Client: Which surface of the target does the binder cover?

Consultant: A helical face of a putative bacterial monooxygenase, with a hydrophobic patch bordered by charged residues. The binder is a nanobody. The structures and binding effects here are model predictions, not experimental findings.

Client: Here are the sequences, each numbered sequentially.

Target: MSLTIVASFQAHPGKGDALQEVLRGLIAPTLAEDGCVQYDLHRNNSDPDHFLFYETWETRPLWRDHAASDHIAAFGALKDELVAEMVVHEMSRVD

Starting nanobody, our first template: QVQLQESGGGLVQPGGSLRLSCAASGTTLSTNAVGWYRQAPGKERELVASIFFNGATVYAESVEGRFTISRDNVKNTLYLQMNSLKPEDTAMYYCRDYKTDSWGQGTQVTVSS

Predicted starting complex, target first:
């Protein structure tokens, strides 16, 4: 059963451009992971410090492997400096 | 085995400059996510600057505009150029390779009259 992830990131004030480039750096390594179907980064047109990843994964275990990846760990080391609030929603598509 | 060796620390007057180096073996710093941290006496270790996989740089607010992180692909060396140094920059400075979660031994920076 496929999994949809909606991950929302609010940058600290003035850190939006830095956060964008770090999040952009996650795209290529994540798309190379087993089970990654979609990994789309968006920036809020009304709040330049707010970002969203829209993700589709083949399975929840493969998404859990992603969460433990080296590139996510590297992002984690920068999160306190860049991110004021992060919210992750695990969802299922409704046909 | 990953080894990271910092150098370039020292005693400097306020307003002065230093350039720190971190030489690496057993890992490739030029394409990794890597960074500089510092720890002042009695405080927790804090991020100073990082270069991410795609070349994006991140700076602590307290050093932005004064410090510049860079790396040399040929020498496999990470640098921190520190300008306009202040007494609050006094700390032990460490380099970190995020891929292997490896740290150097540190180099002391002391900013004092």
């Amino acid at each position: 059963m496929s999994l949809t992830i909606v991950a929302s990131f609010q940058a600290h004030p003035g850190k939006g451009d830095a956060l964008q480039e770090v999040l952009r750096g996650l795209i290529a390594p994540t798309l190379a992971e087993d089970g990654c179907v979609q990994y789309d980064l968006h920036r809020n047109n009304s709040d330049p410090d707010h970002f969203l990843f829209y993700e589709t994964w083949e399975t929840r275990p493969l998404w859990r492997d992603h969460a433990a990846s080296d590139h996510i760990a590297a992002f984690g080391a920068l999160k306190d400096e860049l991110v004021a609030e992060m919210v992750v929603h695990e969802m299922s598509r409704v046909d | 085995q990953v080894q990271l060796q910092e150098s370039g620390g020292g005693l400097v007057q306020p307003g002065g400059s230093l350039r720190l180096s971190c030489a690496a073996s057993g890992t490739t710093l030029s394409t990794n996510a890597v960074g500089w941290y510092r720890q002042a006496p009695g405080k927790e270790r804090e991020l100073v600057a990082s270069i991410f996989f795609n070349g994006a740089t991140v700076y602590a607010e307290s050093v932005e505009g004064r410090f510049t992180i860079s790396r040399d692909n040929v020498k496999n060396t990470l640098y921190l150029q520190m300008n306009s140094l202040k007494p609050e920059d006094t700390a032990m400075y460490y380099c970190r390779d995020y891929k292997t979660d490896s740290w150097g031994q540190g180099t002391q920076v002391t900013v004092s009259s």

Where do they meet?

Consultant: Mostly at the nanobody's CDR2 loop. Its Phe52 lies against target Val22, Gly25, Leu26, Ala74, Phe75 and Leu78, while its Asn54 hydrogen-bonds to the backbone of target Glu21.

Client: Should I expect Val58Tyr+Lys99Gln in the nanobody to leave binding intact, or change it?

Consultant: Change it, much for the worse, with no reliable pose predicted. Val58 rests against target Glu81 and Leu82, where tyrosine may be too bulky. Lys99, in CDR3, only grazes target Asp70.

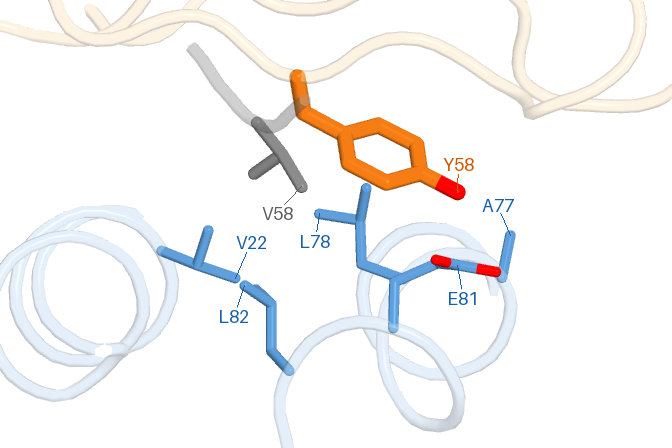
Val58Tyr near target Leu78, Glu81 and Leu82, with the old side chain gray, the new one orange and target residues blue. Here and below, any dashes link polar atoms that lie close in one sampled model; the text counts only contacts that most of the models share.

Client: Is Phe52Tyr+Asn54Asp+Tyr59Ala+Tyr98Arg harmful or helpful?

Consultant: Very harmful, apparently: the model cannot place it convincingly. It brings a hydroxyl to the hydrophobic patch and a negative charge near target Glu21, and either could be costly.

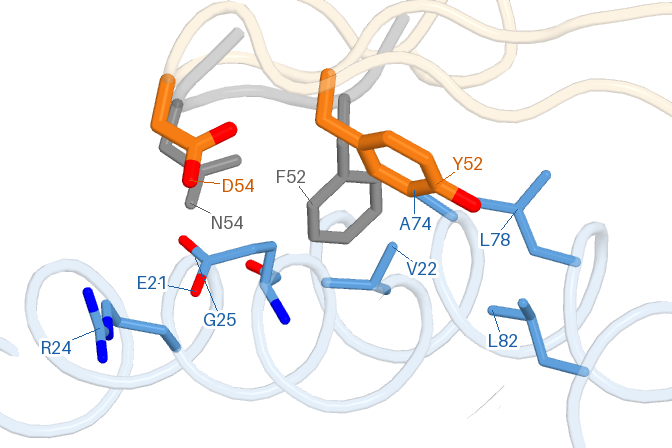
Phe52Tyr+Asn54Asp on the template's pose, near target Glu21, Val22 and Leu78.

Client: Does Phe53Trp+Ala56Trp weaken binding?

Consultant: Yes, severely, and the predicted pose becomes uncertain. Phe53 touches target His71 and Ala74, and Ala56 touches target Glu21. Two tryptophans may overcrowd the loop.

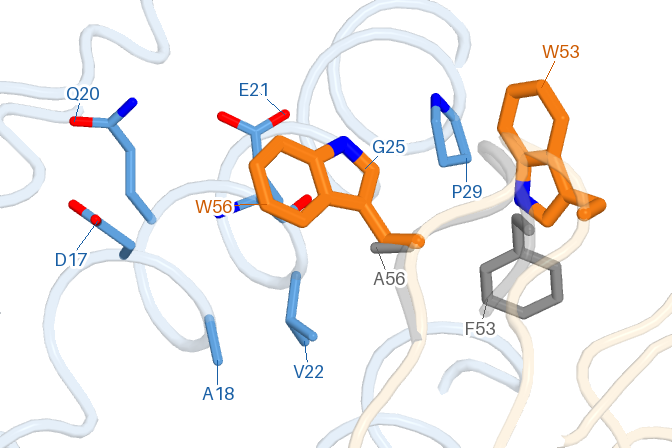
Phe53Trp+Ala56Trp on the template's pose, near target Glu21 and Gly25.

Client: Can I order Phe52Arg+Ala56Phe without worrying about losing binding?

Consultant: No, predicted binding drops steeply, with no dependable pose. Arginine would put a charge where Phe52 meets nonpolar target side chains, though the larger residue at 56 may contribute.

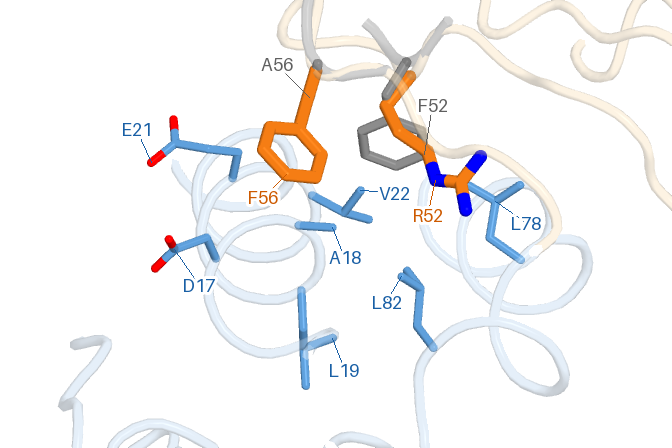
Phe52Arg+Ala56Phe on the template's pose, near target Glu21, Val22 and Leu78.

Client: Does Phe52Met+Asn54Ala+Ala56Gly+Tyr59Leu bind less or more avidly than the template?

Consultant: Far less avidly, the model suggests, and it finds no clear pose. Methionine lacks Phe52's flat ring, and alanine lacks the amide with which Asn54 can hydrogen-bond.

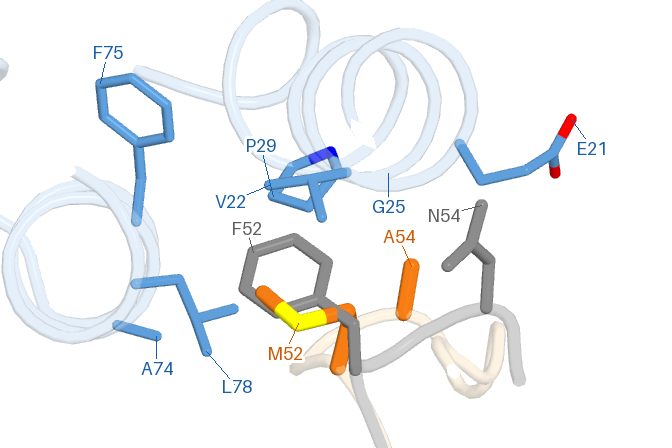
Phe52Met+Asn54Ala near target Glu21, Val22 and Phe75.

Client: Should I expect Phe53Leu+Lys99Pro to change binding?

Consultant: No, predicted binding stays about level, so the template stands. Leu53 keeps target His71 but loses Ala74, and Pro99 grazes target Asp70 as lysine does. Neither original side chain seems essential.

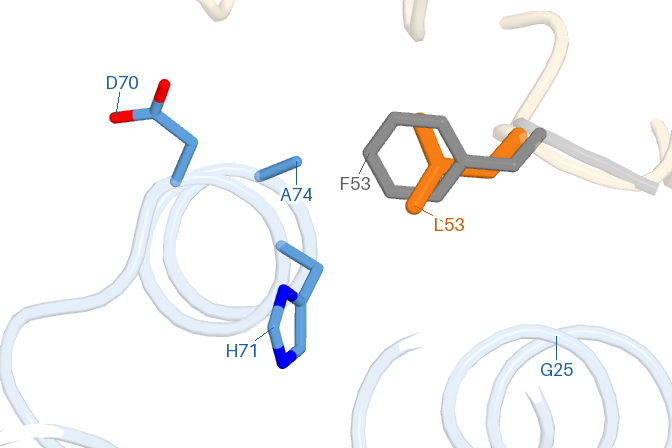
Phe53Leu near target His71 and Ala74.

Client: Is Asn32Asp+Phe53Met harmful or helpful?

Consultant: Helpful, by prediction, and this variant becomes the template. Met53 keeps target His71 and loses Ala74, just as leucine does, while position 32 in CDR1 has no steady contact before or after. The contacts don't explain the gain.

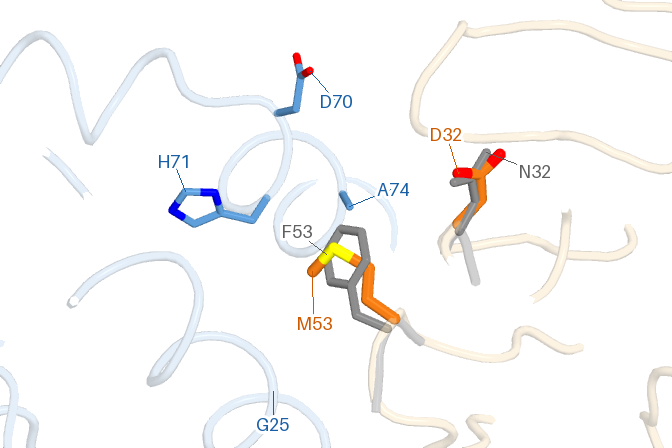
Asn32Asp+Phe53Met with target His71 and Ala74.

Client: Does Leu29Ala+Thr31Leu+Phe52Trp+Val58Ile weaken binding?

Consultant: No, it strengthens predicted binding, and all four mutations join the template. Trp52 retains target Val22, Ala74, Phe75 and Leu78 and adds a hydrogen bond to Val22's backbone, presumably through the ring NH that phenylalanine lacks. Ile58 makes only light contacts, and positions 29 and 31 make no steady ones.

Elsewhere, Met53 reaches target Gly25, Arg96 hydrogen-bonds to the backbone of target Ala77, and Tyr59 loses its backbone bond to target Lys15. Trp52 is a plausible cause of the gain, but it isn't isolated.

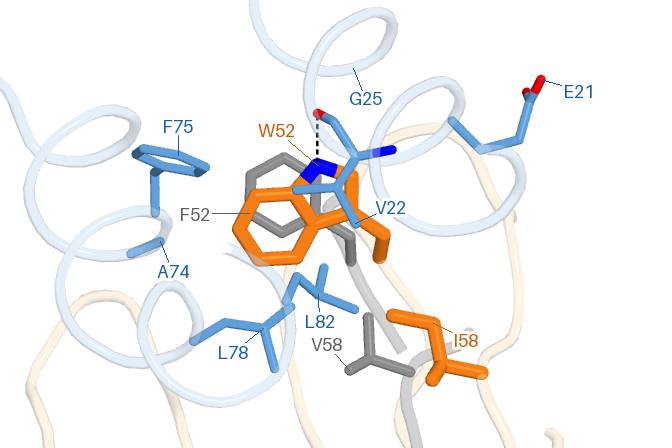
Phe52Trp+Val58Ile near target Val22, Phe75 and Leu78.

Client: Can I safely order Trp52Phe+Lys99Arg?

Consultant: No, binding is expected to fall sharply. Phe52 covers the patch but loses the bond to target Val22, and Arg96 loses its bond to target Ala77. Arg99 still meets target Asp70, so suspicion falls mainly on position 52.

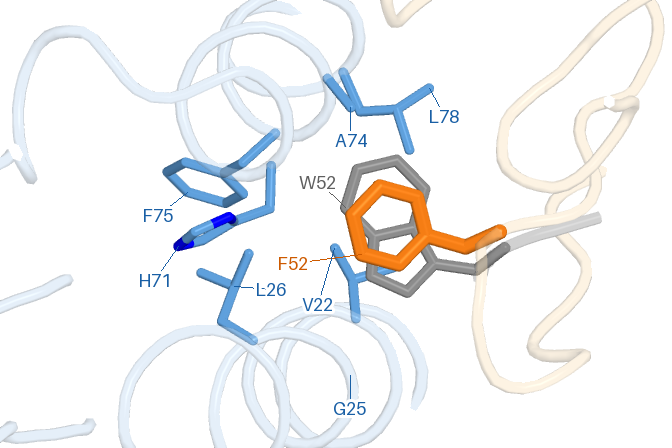
Trp52Phe near target Val22, Leu26 and Phe75.

Client: Does Ser50Phe+Asn54Gln+Ile58Arg+Lys99Gln bind less or more avidly than the template?

Consultant: Much less avidly, in a prediction with no trustworthy pose. Ser50 and Ile58 both brush target Leu78, and a ring and a long charged chain may not fit there.

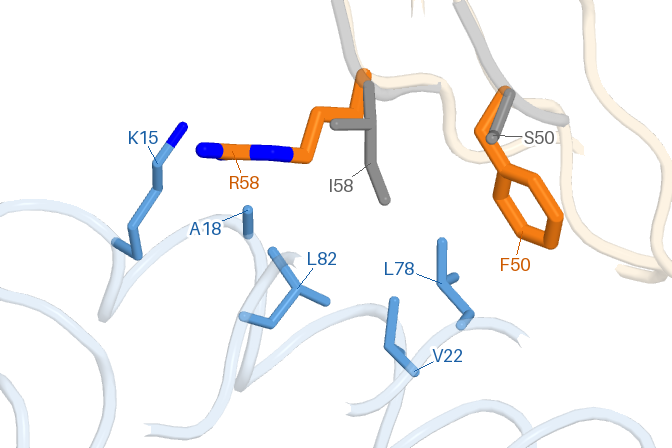
Ser50Phe+Ile58Arg on the template's pose, near target Leu78 and Leu82.

Client: Should I expect Ser50Ala+Trp52Phe+Met53Ile+Lys99Thr to leave binding intact?

Consultant: No, predicted binding is far worse and the pose unresolved. Trp52's hydrogen-bond donor is gone, and branched isoleucine may not follow Met53 along target Gly25, Leu26 and His71.

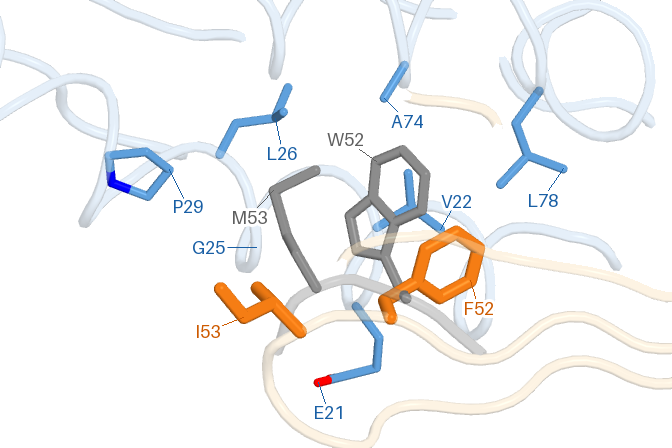
Trp52Phe+Met53Ile on the template's pose, near target Val22, Gly25 and Leu26.

Client: Is Trp52Tyr+Arg96Tyr harmful or helpful?

Consultant: Very harmful, apparently, with no firm pose modelled. Both original residues hydrogen-bond to the target's backbone, at Val22 and Ala77. Tyrosine can donate such bonds too, but probably from the wrong position.

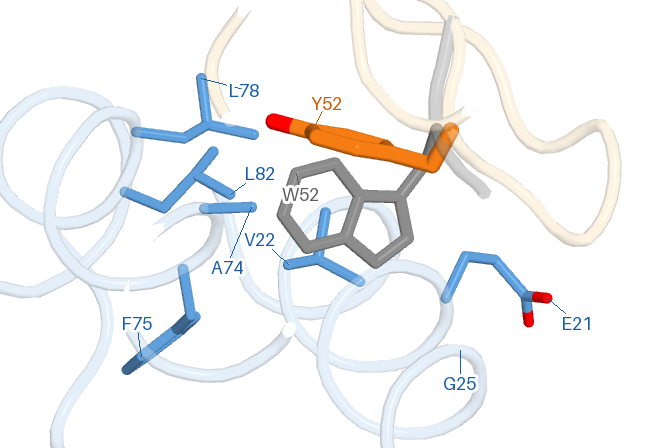
Trp52Tyr on the template's pose, near target Val22 and Phe75.

Client: Does Ala56Phe+Tyr98Gln weaken binding?

Consultant: Yes, greatly, according to the prediction. Phe56 adds target Ala18 to its Glu21 contact, but Gln98 keeps only target Ala74 and Ala77, losing Leu78. Arg96's hydrogen bond also disappears. Tyr98's ring may cover that nonpolar stretch better than an amide does.

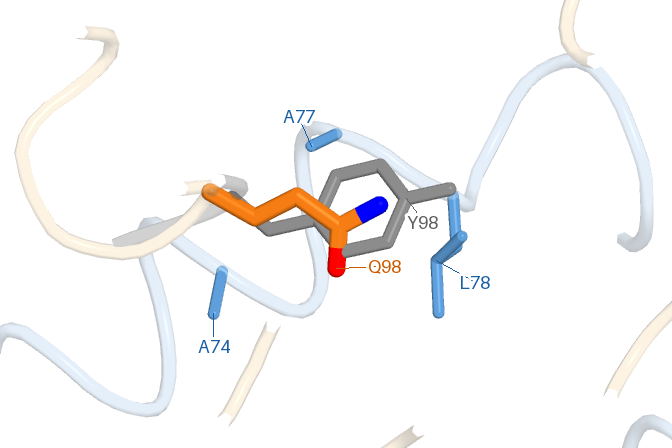
Tyr98Gln near target Ala74, Ala77 and Leu78.

Client: Can I order Ile58His+Arg96Lys without risking binding?

Consultant: No, expect a large drop, with no credible predicted pose. Histidine brings polarity near target Val22 and Leu82. Lysine keeps Arg96's charge but may not reproduce its bond to target Ala77.

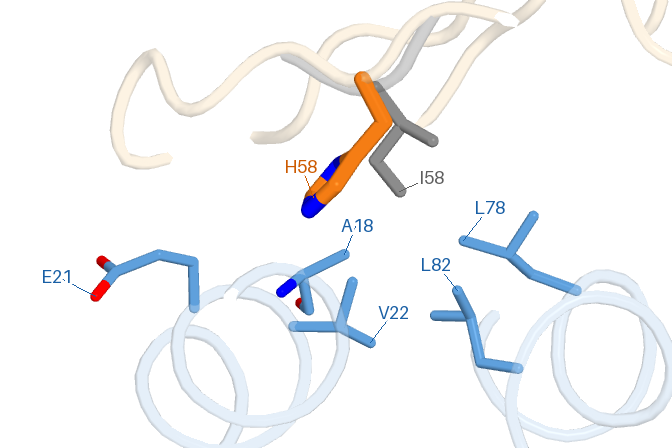
Ile58His on the template's pose, near target Val22, Leu78 and Leu82.

Client: Does Ala29Phe+Trp52Phe+Met53Phe+Ile58Val bind less or more avidly than the template?

Consultant: Far less avidly, as computed. Positions 52, 53 and 58 regain their starting residues and contacts, while Phe29 makes no steady contact. The bonds to the target backbone at Val22 and Ala77 both vanish, which again suggests that they matter.

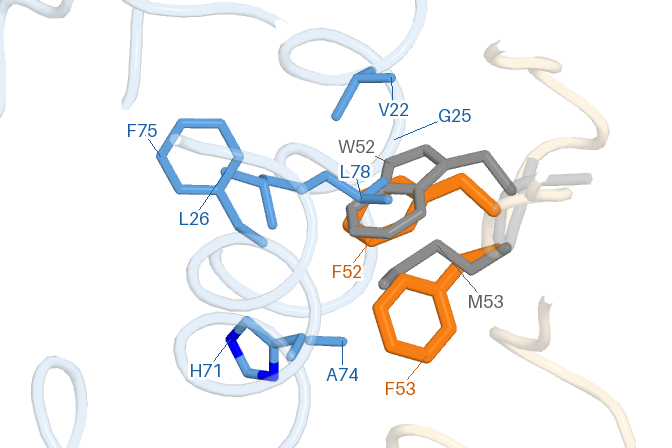
Trp52Phe+Met53Phe near target Val22, His71 and Ala74.

Client: Should I expect Ser50Asp+Asn54Ser+Tyr98Lys+Lys99Asp to change binding?

Consultant: Yes, much for the worse, and the model settles on no pose. Asp50 and Lys98 would put charges beside target Leu78, and Asp99 could repel target Asp70.

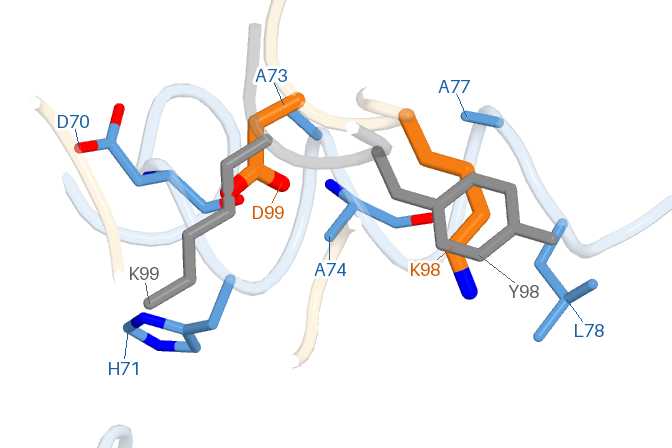
Tyr98Lys+Lys99Asp on the template's pose, near target Asp70, Ala74 and Leu78.

Client: Is Ser50Gln+Ile58Val+Arg96Gly+Tyr98Ile harmful or helpful?

Consultant: Strongly harmful in the model, which leaves the pose in doubt. Losing Arg96's side chain and Tyr98's ring plausibly loosens CDR3's hold around target Ala77.

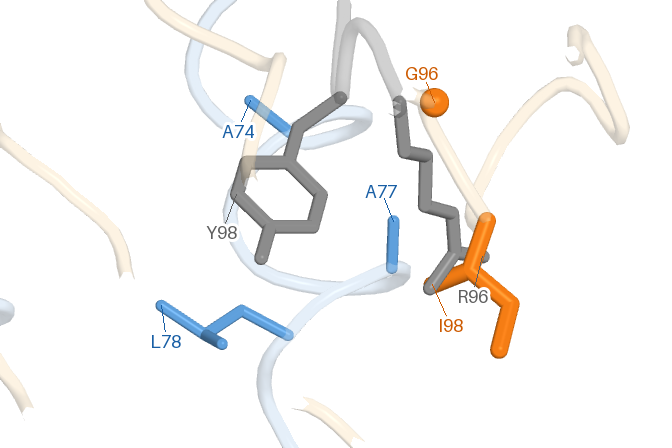
Arg96Gly+Tyr98Ile on the template's pose, near target Ala74, Ala77 and Leu78.

Client: Does Ala33Thr+Arg96Phe weaken binding?

Consultant: Yes, markedly, with no convincing pose predicted. Phenylalanine's side chain cannot hydrogen-bond to target Ala77, and threonine adds bulk where Ala33 skims target Ala74.

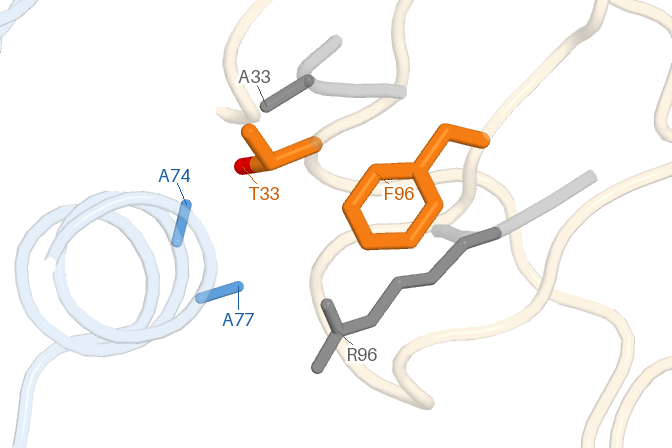
Ala33Thr+Arg96Phe near target Ala74 and Ala77.

Client: Can I order Trp52Ile+Asn54Tyr without worrying about binding?

Consultant: No, predicted binding falls heavily, without a secure pose. Isoleucine offers the patch neither a ring nor a donor, and tyrosine may be too large where Asn54 lies against target Gly25.

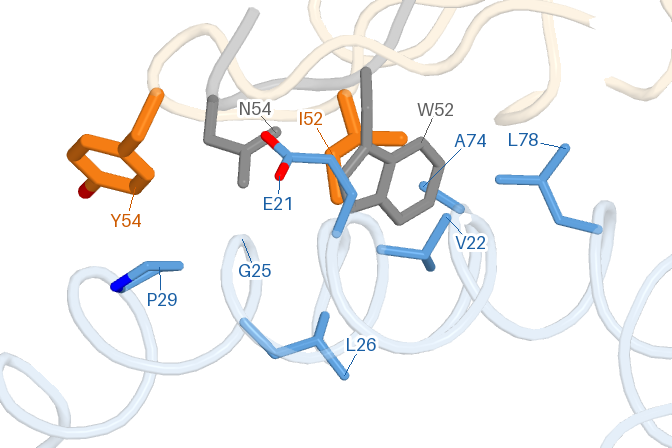
Trp52Ile+Asn54Tyr near target Glu21, Val22 and Gly25.

Client: Which design comes out best?

Consultant: The template carrying Leu29Ala+Thr31Leu+Asn32Asp+Phe52Trp+Phe53Met+Val58Ile. It is predicted to bind far better than the starting nanobody, with a confidently modelled interface.

Its sequence is: QVQLQESGGGLVQPGGSLRLSCAASGTTASLDAVGWYRQAPGKERELVASIWMNGATIYAESVEGRFTISRDNVKNTLYLQMNSLKPEDTAMYYCRDYKTDSWGQGTQVTVSS

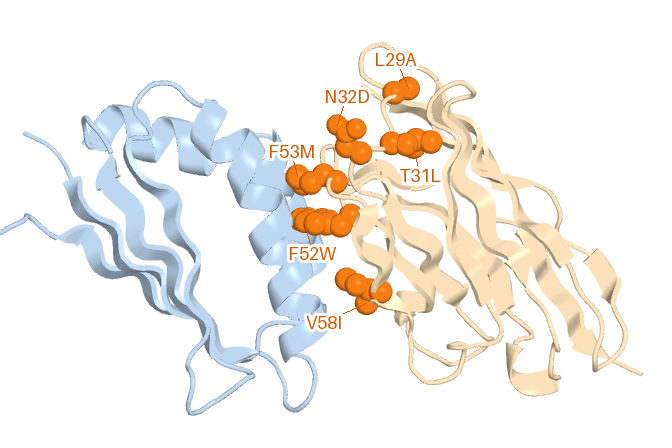
The final complex, with the target pale blue, the binder pale orange and side chains that differ from the start as orange spheres.

Client: So what does this target want from a binder?

Consultant: The predictions favor nonpolar packing combined with hydrogen bonds to the target's backbone. Binder Trp52 supplies both, covering the patch and bonding to target Val22. Beside it, they favor flexible Met53 along target Gly25, Leu26 and His71, and compact Asn54 bonding to target Glu21. In CDR3, they favor Arg96 bonding to target Ala77, with Tyr98's ring over target Ala74, Ala77 and Leu78.

They argue against charges on the hydrophobic patch, bulk at binder positions 50 and 56, and large or polar residues at 58. Replacing Trp52, Asn54, Arg96 or Tyr98 always accompanies a large predicted loss. Every variant combines mutations, however, so each of these preferences remains an inference.